Mutating an antibody Fv against an MqsR family toxin

The target is a type II toxin-antitoxin system MqsR family toxin from an unclassified Variovorax.

Target sequence: MLRLGRISFKPDDSAMEKSKPRWSLSVVRALAVEGRWAVSHSALAGAARLGLDAAGLLRLVMALGSADFHRSMNRAADRRSWQDVYRTAGATGCVELKLSAQAELLIASCQACRP

Starting heavy and light chains, each numbered sequentially: VH: QVQLPESGPRLVKPSETLSLTCSVSGESVSNRNSFWTWIRQHPGKGLEWIGNILPGGKTYYSPSLKTRLTISIDTSKNQFYLRLNSATAADTAVYYCARFSYDDEDGILIRIGLDVWGQGTTVTVSS VL: DIVMTQSPLSLPVTPGEPASISCRSSQSHGEFVSPNGVDWYLQKPGQSPQLLIYLDSTRFSGVPDRFSGSGSGTYFTLKISRVEAEDVGVYYCMQLSRGLFTFGQGTKVEIK

Structure prediction before any mutation:
């Protein structure tokens, strides 16, 4: 049984940054399971560079835990471009995922973690 | 070990409701790792997906059948059902139920696919 | 709605020779693409379909390693390195997208 509630809270007073995820991982996993997800071209290329095929990328998303949460950001002032950022262990090292789950799960970025 | 026999009337008159039952054995129909699926195959033709029902009762239906279609689940009988209203001769087919499954590895769901199928039941829609 | 298009629709084979079946998804997006991949099923004569390959390239349990799958974007391939008589039947690709399953039309593989 997968658990919710491992959300890391970081009190950050940035107006366009939040210390807890905007979308729960149970919602993220449900959308992925139902095939209601899409990946940007750059994220797909990033996943390929990390050796992740369709099965690998899906497995990575399904394995996300609350401890992997890094931060939530709004990429635009309009407050409609929120992304949750996760950092998790992949086969070749740390992987950073940026995602949103407004209506469907969108993977905007998949790349090796940067310092 | 998991088995999915289909049952229901083999002959249905035009305009009546086509109703089928899939009896699930070897697994609970409430299993969170599985979708329950109806698929049909017209004589001499390929596979056509009809719809899914997920744990908790959410449904997805083929757009071409959606207006006539109901899929439901009965956890107490460990069964799920197909109802297709206003049957026509075009609904004559072999009907399969199937399981779309995930494997549970220490709480992480690993996708598989339609790994268990019923034997199929032929339904003829004719006067 | 997506459409899955298989080629060829009929594939006569000689035992021991390789075979290849392709599947194309109509799904195409601007900025975003579906990462759902393709599953492959075999329906032997008189039988229910059976799963062979899922998520492009992963063999299902008990499937011989002469079966392999690959693909990217909207183009997917199933290969049989050395066809055996037991491999005859109709092969289907399938994609899950937005909660919907879509099968290809099938490729009938038969001994010539």
């Amino acid at each position: 049984m997968l658990r919710l509630g491992r959300i890391s809270f970081k009190p950050d007073d940035s107006a366009m940054e939040k210390s807890k995820p905007r979308w729960s991982l149970s919602v993220v996993r449900a959308l992925a399971v139902e095939g209601r997800w899409a990946v940007s071209h750059s994220a797909l290329a990033g996943a390929a560079r990390l050796g992740l095929d369709a099965a690998g990328l899906l497995r990575l998303v399904m394995a996300l835990g609350s401890a992997d949460f890094h931060r939530s950001m709004n990429r635009a002032a309009d407050r409609r471009s929120w992304q949750d950022v996760y950092r998790t262990a992949g086969a070749t090292g740390c992987v950073e995922l940026k995602l949103s789950a407004q209506a469907e799960l969108l993977i905007a970025s998949c790349q090796a973690c940067r310092p | 070990q998991v088995q999915l026999p289909e049952s229901g009337p083999r002959l249905v008159k035009p305009s009546e409701t086509l109703s089928l039952t899939c009896s699930v054995s070897g697994e609970s129909v409430s299993n969170r790792n599985s979708f329950w699926t109806w698929i049909r195959q017209h004589p001499g033709k390929g596979l056509e997906w009809i719809g899914n029902i997920l744990p908790g009762g959410k449904t997805y239906y083929s757009p071409s059948l959606k207006t006539r279609l109901t899929i439901s689940i009965d956890t107490s009988k460990n069964q799920f059902y197909l109802r297709l209203n206003s049957a026509t001769a075009a609904d004559t087919a072999v009907y399969y139920c199937a399981r779309f499954s995930y494997d549970d590895e220490d709480g992480i769901l690993i996708r598989i696919g339609l790994d268990v199928w019923g034997q199929g039941t032929t339904v003829t829609v004719s006067s | 709605d997506i459409v899955m298009t298989q080629s060829p629709l009929s594939l006569p084979v000689t035992p021991g020779e390789p075979a290849s079946i392709s599947c194309r998804s109509s799904q195409s997006h601007g900025e975003f693409v579906s990462p759902n991949g393709v599953d492959w099923y075999l329906q032997k004569p008189g039988q229910s379909p059976q799963l062979l390959i899922y998520l492009d390239s992963t063999r299902f349990s008990g499937v011989p390693d002469r079966f392999s799958g690959s693909g990217s974007g909207t183009y997917f391939t199933l290969k049989i390195s050395r066809v055996e008589a037991e491999d005859v039947g109709v092969y289907y690709c399938m994609q899950l997208s937005r909660g919907l399953f879509t099968f290809g039309q099938g490729t009938k593989v038969e001994i010539k």

All structures and binding outcomes here are computer predictions rather than measurements.

1. In the first light-chain loop, Pro35 rests on target Trp37, Ala38 and Val39, while Asn36 hydrogen-bonds to target Trp37 and the Gly35 backbone. What does light Pro35→Val/Asn36→Gln do? Predicted affinity falls, and the starting design stays. Gln36 still bonds to target Trp37, but the Gly35 bond and the Ala38 contact disappear, which may loosen the loop's hold.

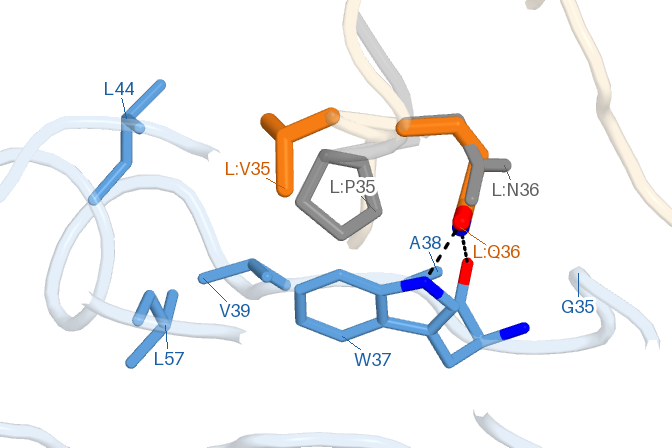
Light Pro35→Val/Asn36→Gln near target Gly35, Trp37, Ala38 and Val39, with old side chains gray, new ones orange and target residues blue. Dashes in these pictures mark polar contacts in a single prediction; a bond that most other predictions lack is treated as absent in the text.

2. Heavy Tyr60 hydrogen-bonds to target Glu34, heavy Arg111 touches Leu58, and light Glu31 and Val33 pair backbones with target His41 and Val39. How does heavy Tyr60→Lys/Arg111→Met with light Glu31→Ser/Val33→Trp fare? It is predicted to diminish binding sharply. No reliable complex emerges. A bulky tryptophan might disturb the backbone pairing, but any of the four mutations could be responsible.

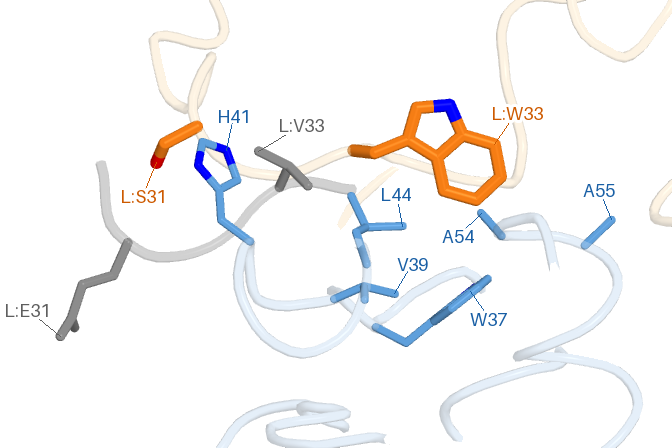
Light Val33→Trp/Glu31→Ser near target Trp37, Val39, His41 and Leu44.

3. Light Phe32 lies across target strand residues Ala38, Val39, Ser40 and Leu106, while light Gly37 and Thr58 make no lasting contact. What follows from light Phe32→Pro/Gly37→Pro/Thr58→Asp? The mutant is computed to be highly unfavorable, and its placement is uncertain. Proline at light 32 is a plausible cause, since it removes a broad ring and constrains the backbone between two residues that pair with the target.

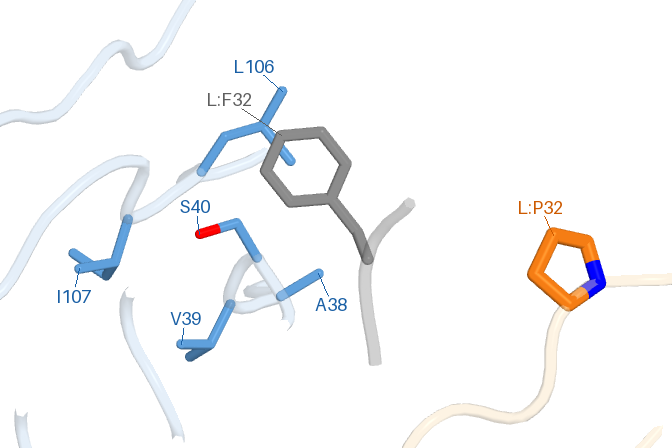
Light Phe32→Pro overlaid on the earlier design's pose, near target Ala38, Val39, Ser40 and Leu106.

4. Heavy Lys58 forms a salt bridge with target Glu34 close to the like-charged Arg36, and light Asn36 bonds to target Gly35 and Trp37. What about heavy Lys58→Arg with light Asn36→Gln? Predicted affinity drops steeply. The arginine keeps the salt bridge, but the glutamine only leans on target Gly35 and Trp37. Its extra length may put the amide out of hydrogen-bonding position in this version of the loop.

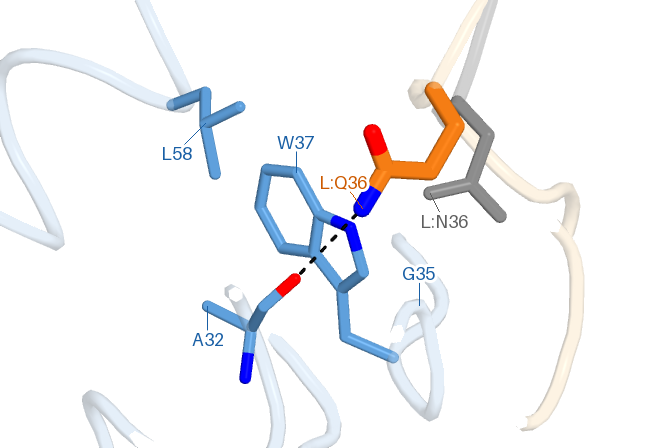
Light Asn36→Gln near target Gly35 and Trp37.

5. Heavy Ile108, in the third loop, contacts target helix residues Met62 and Ala63, and light Phe32 covers the strands. How does heavy Ile108→Ser with light Phe32→Pro compare? It is predicted to be very damaging and yields no convincing pose. Light Phe32→Pro is shared with mutant 3, which strengthens the suspicion against it without isolating it.

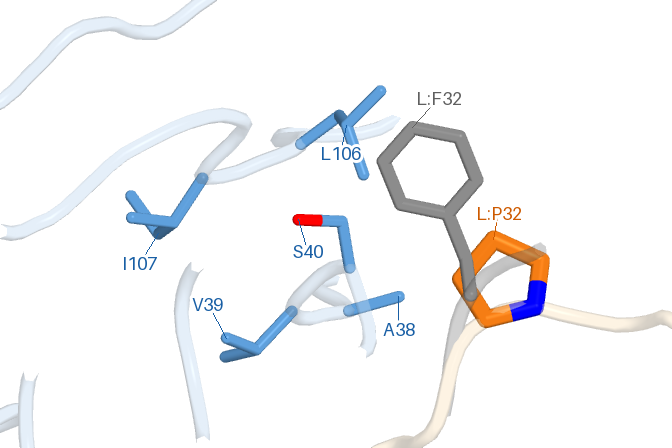
Light Phe32→Pro near target Ala38, Val39, Ser40 and Leu106.

6. Heavy Tyr102 touches target Val33 and bonds to its backbone. Light Asn36 bonds to target Gly35 and Trp37, and light Gly37 has no steady partner. What does heavy Tyr102→His with light Asn36→Gln/Gly37→Pro do? It is predicted to boost binding and becomes the best design so far. The histidine keeps the packing without the bond. Gln36 now bonds to both target backbones as well as the Trp37 side chain, and heavy Tyr60 gains a bond to target Arg36. The new proline makes no steady contact, but may stiffen the loop so that the glutamine is better aimed than in mutants 1 and 4.

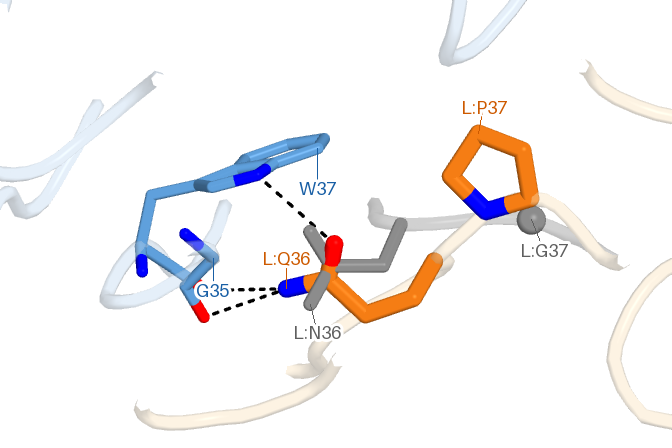
Light Asn36→Gln/Gly37→Pro near target Gly35 and Trp37.

7. Heavy Tyr60 now bonds to target Glu34 and Arg36, light Gln36 to Gly35 and Trp37, and light Arg98 through its backbone to Gly35. What comes of heavy Tyr60→Met with light Gln36→Leu/Arg98→Tyr? The mutant is predicted to be very harmful. The methionine loses touch, the leucine merely rests on target Trp37, and light Leu96 and Gly99 let go of Glu34. The new tyrosine keeps its backbone bond and reaches target Ala38 and Glu104, but added packing apparently cannot replace the lost hydrogen bonds.

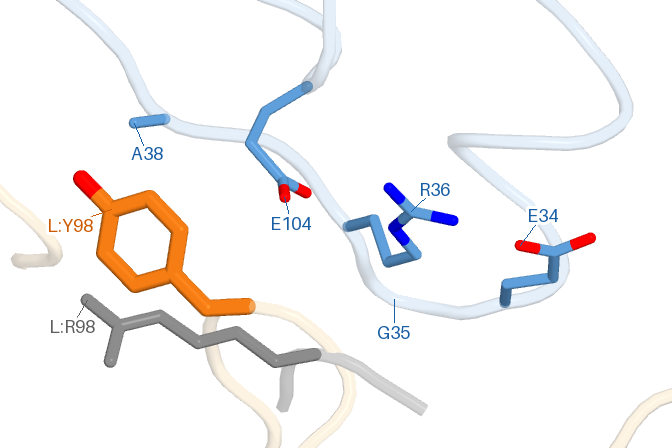
Light Arg98→Tyr near target Gly35, Ala38 and Glu104.

8. Heavy Lys58 pairs with target Glu34, light Phe32 covers the strands, and light Gln36 and Arg98 both bond to Gly35. What happens with heavy Lys58→Asn and light Phe32→Leu/Gln36→Leu/Arg98→Thr? Predicted affinity plunges, and the complex cannot be modelled with confidence. Giving up a charge, an aromatic ring and a hydrogen-bonding amide together probably removes too many anchors.

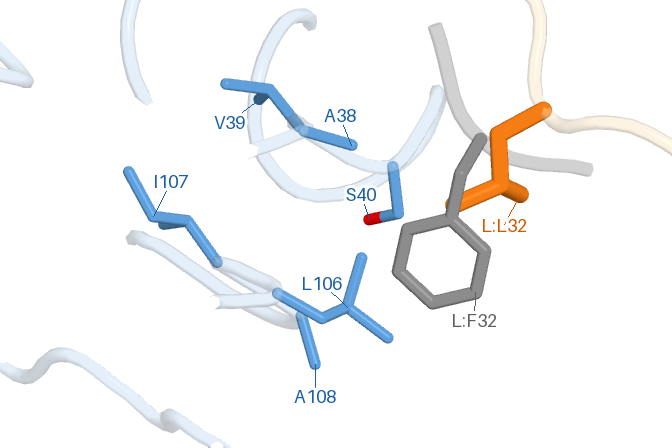
Light Phe32→Leu near target Ala38, Val39, Ser40 and Leu106.

9. Heavy Phe35 sits against target Val33, and light Glu31 and Val33 pair backbones with target His41 and Val39. How does heavy Phe35→Val with light Glu31→Asn/Val33→Ile fare? It is computed to be unfavorable. The isoleucine keeps its pairing and adds contact with target His41 and Leu44. However, the short heavy-chain valine no longer holds the target and the asparagine only grazes it, losses that seem to outweigh the gain.

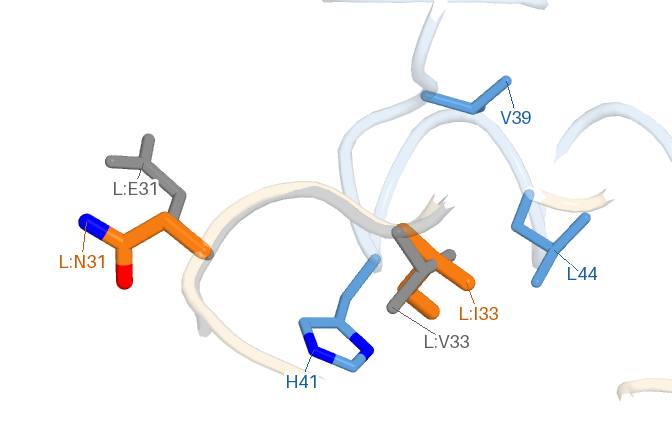
Light Val33→Ile/Glu31→Asn near target Val39, His41 and Leu44.

10. Heavy Tyr60 bonds to target Glu34 and Arg36, and light Gly99 pairs with the Glu34 backbone. What is the effect of heavy Tyr60→Leu with light Gly99→Val? The pair is predicted to diminish binding greatly, leaving no dependable pose. Both mutations may weaken the grip on target Glu34, because leucine has no hydroxyl and valine permits fewer backbone shapes than glycine.

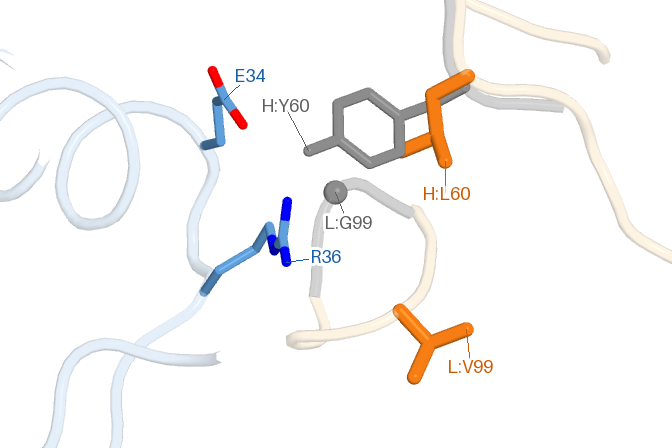
Heavy Tyr60→Leu and light Gly99→Val overlaid on the earlier design's pose, near target Glu34 and Arg36.

11. Heavy His102 touches target Val33, heavy Glu105 forms a salt bridge with Arg59, heavy Leu109 brushes Met62, and light Phe32 spans the strands. What about heavy His102→Asn/Glu105→Asp/Leu109→Met with light Phe32→Ile? Predicted affinity falls. The asparagine still touches target Val33 and the methionine reaches Arg29 and Met62, but the shorter acid loses its bridge and the isoleucine retains only Leu106. Those two losses are the likeliest explanation.

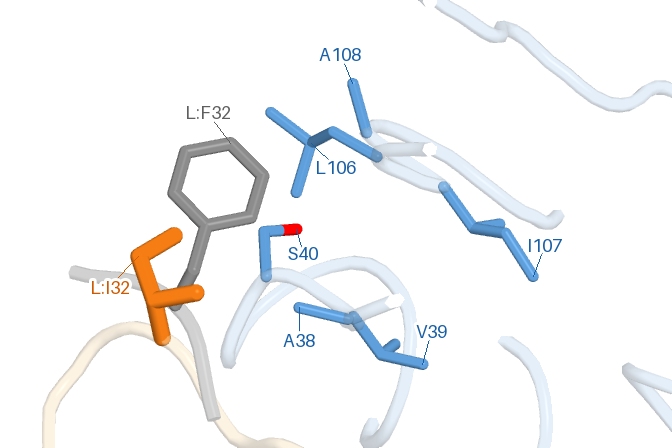
Light Phe32→Ile near target Ala38, Val39, Ser40 and Leu106.

12. In the second heavy-chain loop, Lys58 and Tyr60 both engage target Glu34, with Arg36 alongside. What does heavy Lys58→Glu/Tyr60→Pro do? It is predicted to be severely damaging. The glutamate bridges to target Arg36 but faces the like charge of Glu34. The proline makes no steady contact, and several light-chain contacts slip. This suggests that pairing with target Arg36 does not make up for abandoning Glu34.

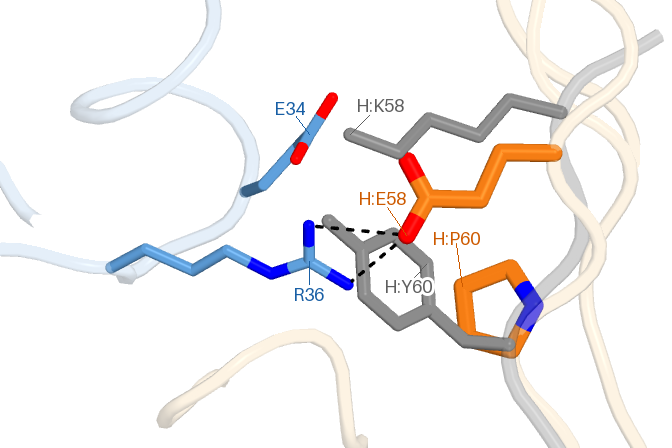
Heavy Lys58→Glu/Tyr60→Pro near target Glu34 and Arg36.

13. Heavy Ile108 contacts target Met62 and Ala63, light Val33 pairs with Val39, and light Leu96 rests on Glu34 and Gly35. How does heavy Ile108→Pro with light Val33→Thr/Leu96→Gly compare? It is computed to be strongly unfavorable, with no trustworthy placement. Deleting the leucine side chain could leave a gap, and proline could distort the heavy loop, but the effects cannot be separated.

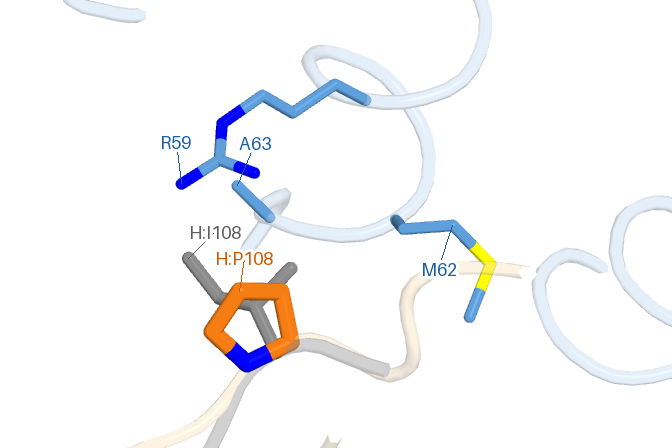
Heavy Ile108→Pro overlaid on the earlier design's pose, near target Arg59, Met62 and Ala63.

14. Heavy Pro55 and Asp106 have no steady partners, heavy Lys58 bridges to target Glu34, and heavy Ile108 touches Met62 and Ala63. What follows from heavy Pro55→Arg/Lys58→Arg/Asp106→Gly/Ile108→Ser? Predicted affinity rises, making this the best design so far. Heavy Arg58 keeps the bridge, while Arg55 and Gly106 make no lasting contact. Heavy Ser108 bonds to the target Ala63 backbone, and the backbones of heavy Gly107 and Leu109 bond to target Arg29 and Met62. Smaller residues may let the third loop settle against the helices, offsetting lost bonds to target Arg36 and His41. Heavy Arg58 and Ser108 also appeared in mutants 4 and 5, so their value may depend on context.

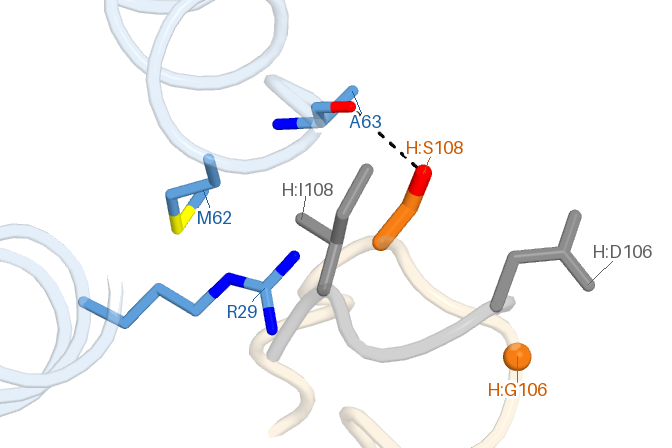
Heavy Ile108→Ser/Asp106→Gly near target Arg29, Met62 and Ala63, with the old binder overlaid on the new pose.

15. Light Pro35 now touches target Trp37 and Ala54, and light Thr58, in the second loop, hydrogen-bonds to Arg59. What does light Pro35→Val/Thr58→Asp do? The pair is predicted to be advantageous and is carried forward. The valine nestles among target Val39, Leu44 and Ala54, and the aspartate forms a salt bridge with Arg59, though heavy Ser108 loses its bond. Hydrophobic fit and charge pairing may both contribute. These mutations belonged to mutants 1 and 3, respectively, so the surrounding residues appear to matter.

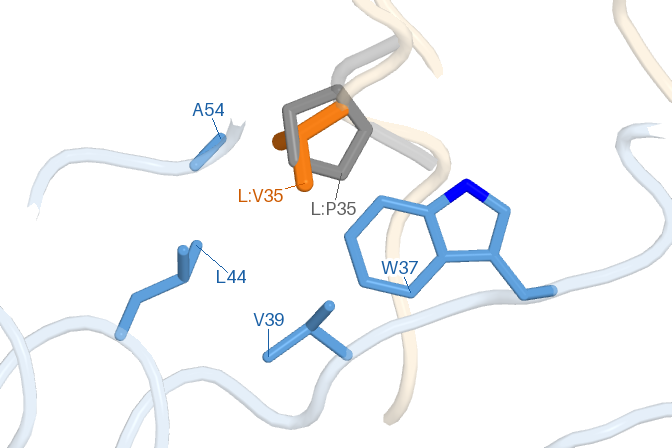
Light Pro35→Val near target Trp37, Val39, Leu44 and Ala54.

16. Heavy Leu54 lies against target Glu34, and light Asp58 bridges to Arg59. How does heavy Leu54→Asn with light Asp58→Glu fare? It is predicted to be very harmful. The glutamate preserves the bridge, while the asparagine loses contact. That points toward the missing leucine packing, although the longer acid may also carry a cost.

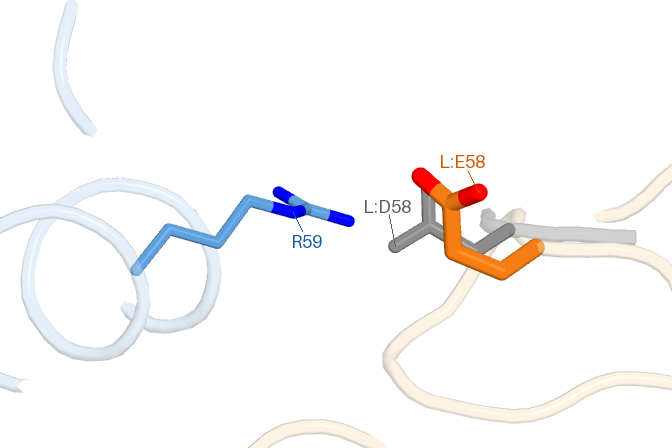
Light Asp58→Glu near target Arg59.

17. Heavy Tyr60 bonds to target Glu34, heavy Arg111 lies on Val33 and Met62, and light Val35 sits among Val39, Leu44 and Ala54. What comes of heavy Tyr60→Ser/Arg111→Asp with light Val35→Thr? Predicted affinity falls sharply, and no clear pose is found. Serine is probably too short to replace tyrosine, and the other two mutations bring a short acid and a hydroxyl to hydrophobic surfaces.

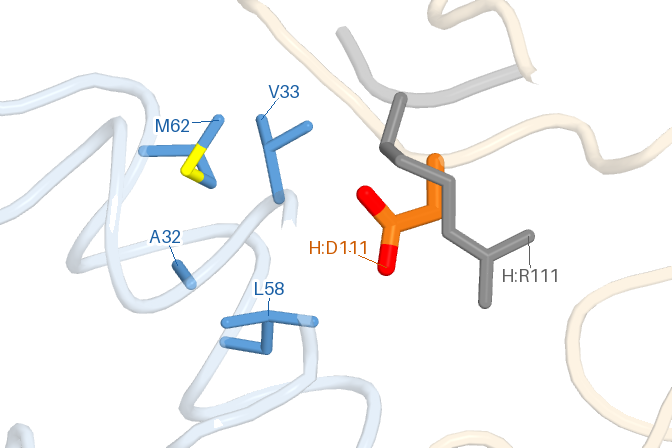
Heavy Arg111→Asp near target Val33, Leu58 and Met62.

The best design overall is mutant 15, which has a confidently modelled interface and is predicted to bind far better than the start. It carries heavy Pro55→Arg/Lys58→Arg/Tyr102→His/Asp106→Gly/Ile108→Ser and light Pro35→Val/Asn36→Gln/Gly37→Pro/Thr58→Asp.

Final sequences: VH: QVQLPESGPRLVKPSETLSLTCSVSGESVSNRNSFWTWIRQHPGKGLEWIGNILRGGRTYYSPSLKTRLTISIDTSKNQFYLRLNSATAADTAVYYCARFSHDDEGGSLIRIGLDVWGQGTTVTVSS VL: DIVMTQSPLSLPVTPGEPASISCRSSQSHGEFVSVQPVDWYLQKPGQSPQLLIYLDSDRFSGVPDRFSGSGSGTYFTLKISRVEAEDVGVYYCMQLSRGLFTFGQGTKVEIK

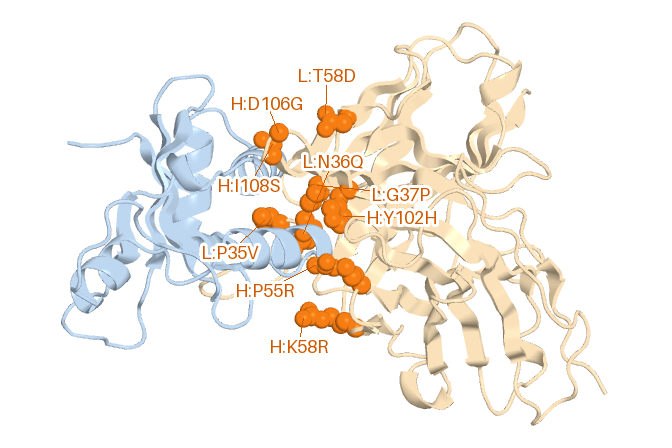
The final complex, with the target pale blue, the binder pale orange and side chains that differ from the start as orange spheres.

Because every mutant combines mutations, single-position preferences remain inferences. Around target Glu34, the predictions favor a positive side chain at heavy 58, tyrosine at heavy 60, leucine at heavy 54 and light 96, and glycine at light 99. Along the target strands, they favor a broad aromatic at light 32, backbone pairing through light Val33, and an amide at light 36 that bonds to Gly35 and Trp37, with glutamine faring best beside light Pro37. Light Val35 suits the hydrophobic patch at target Val39, Leu44 and Ala54.

On the target helices, the predictions favor aspartate at light 58 opposite Arg59, heavy Phe35 and Arg111 against Val33, and small residues at heavy 106 and 108, with Leu109 lying on Arg29 and Met62. They disfavor combinations that replace heavy Tyr60 or light Phe32, put an acid beside target Glu34, or trade hydrogen bonds at Gly35 and Trp37 for packing alone.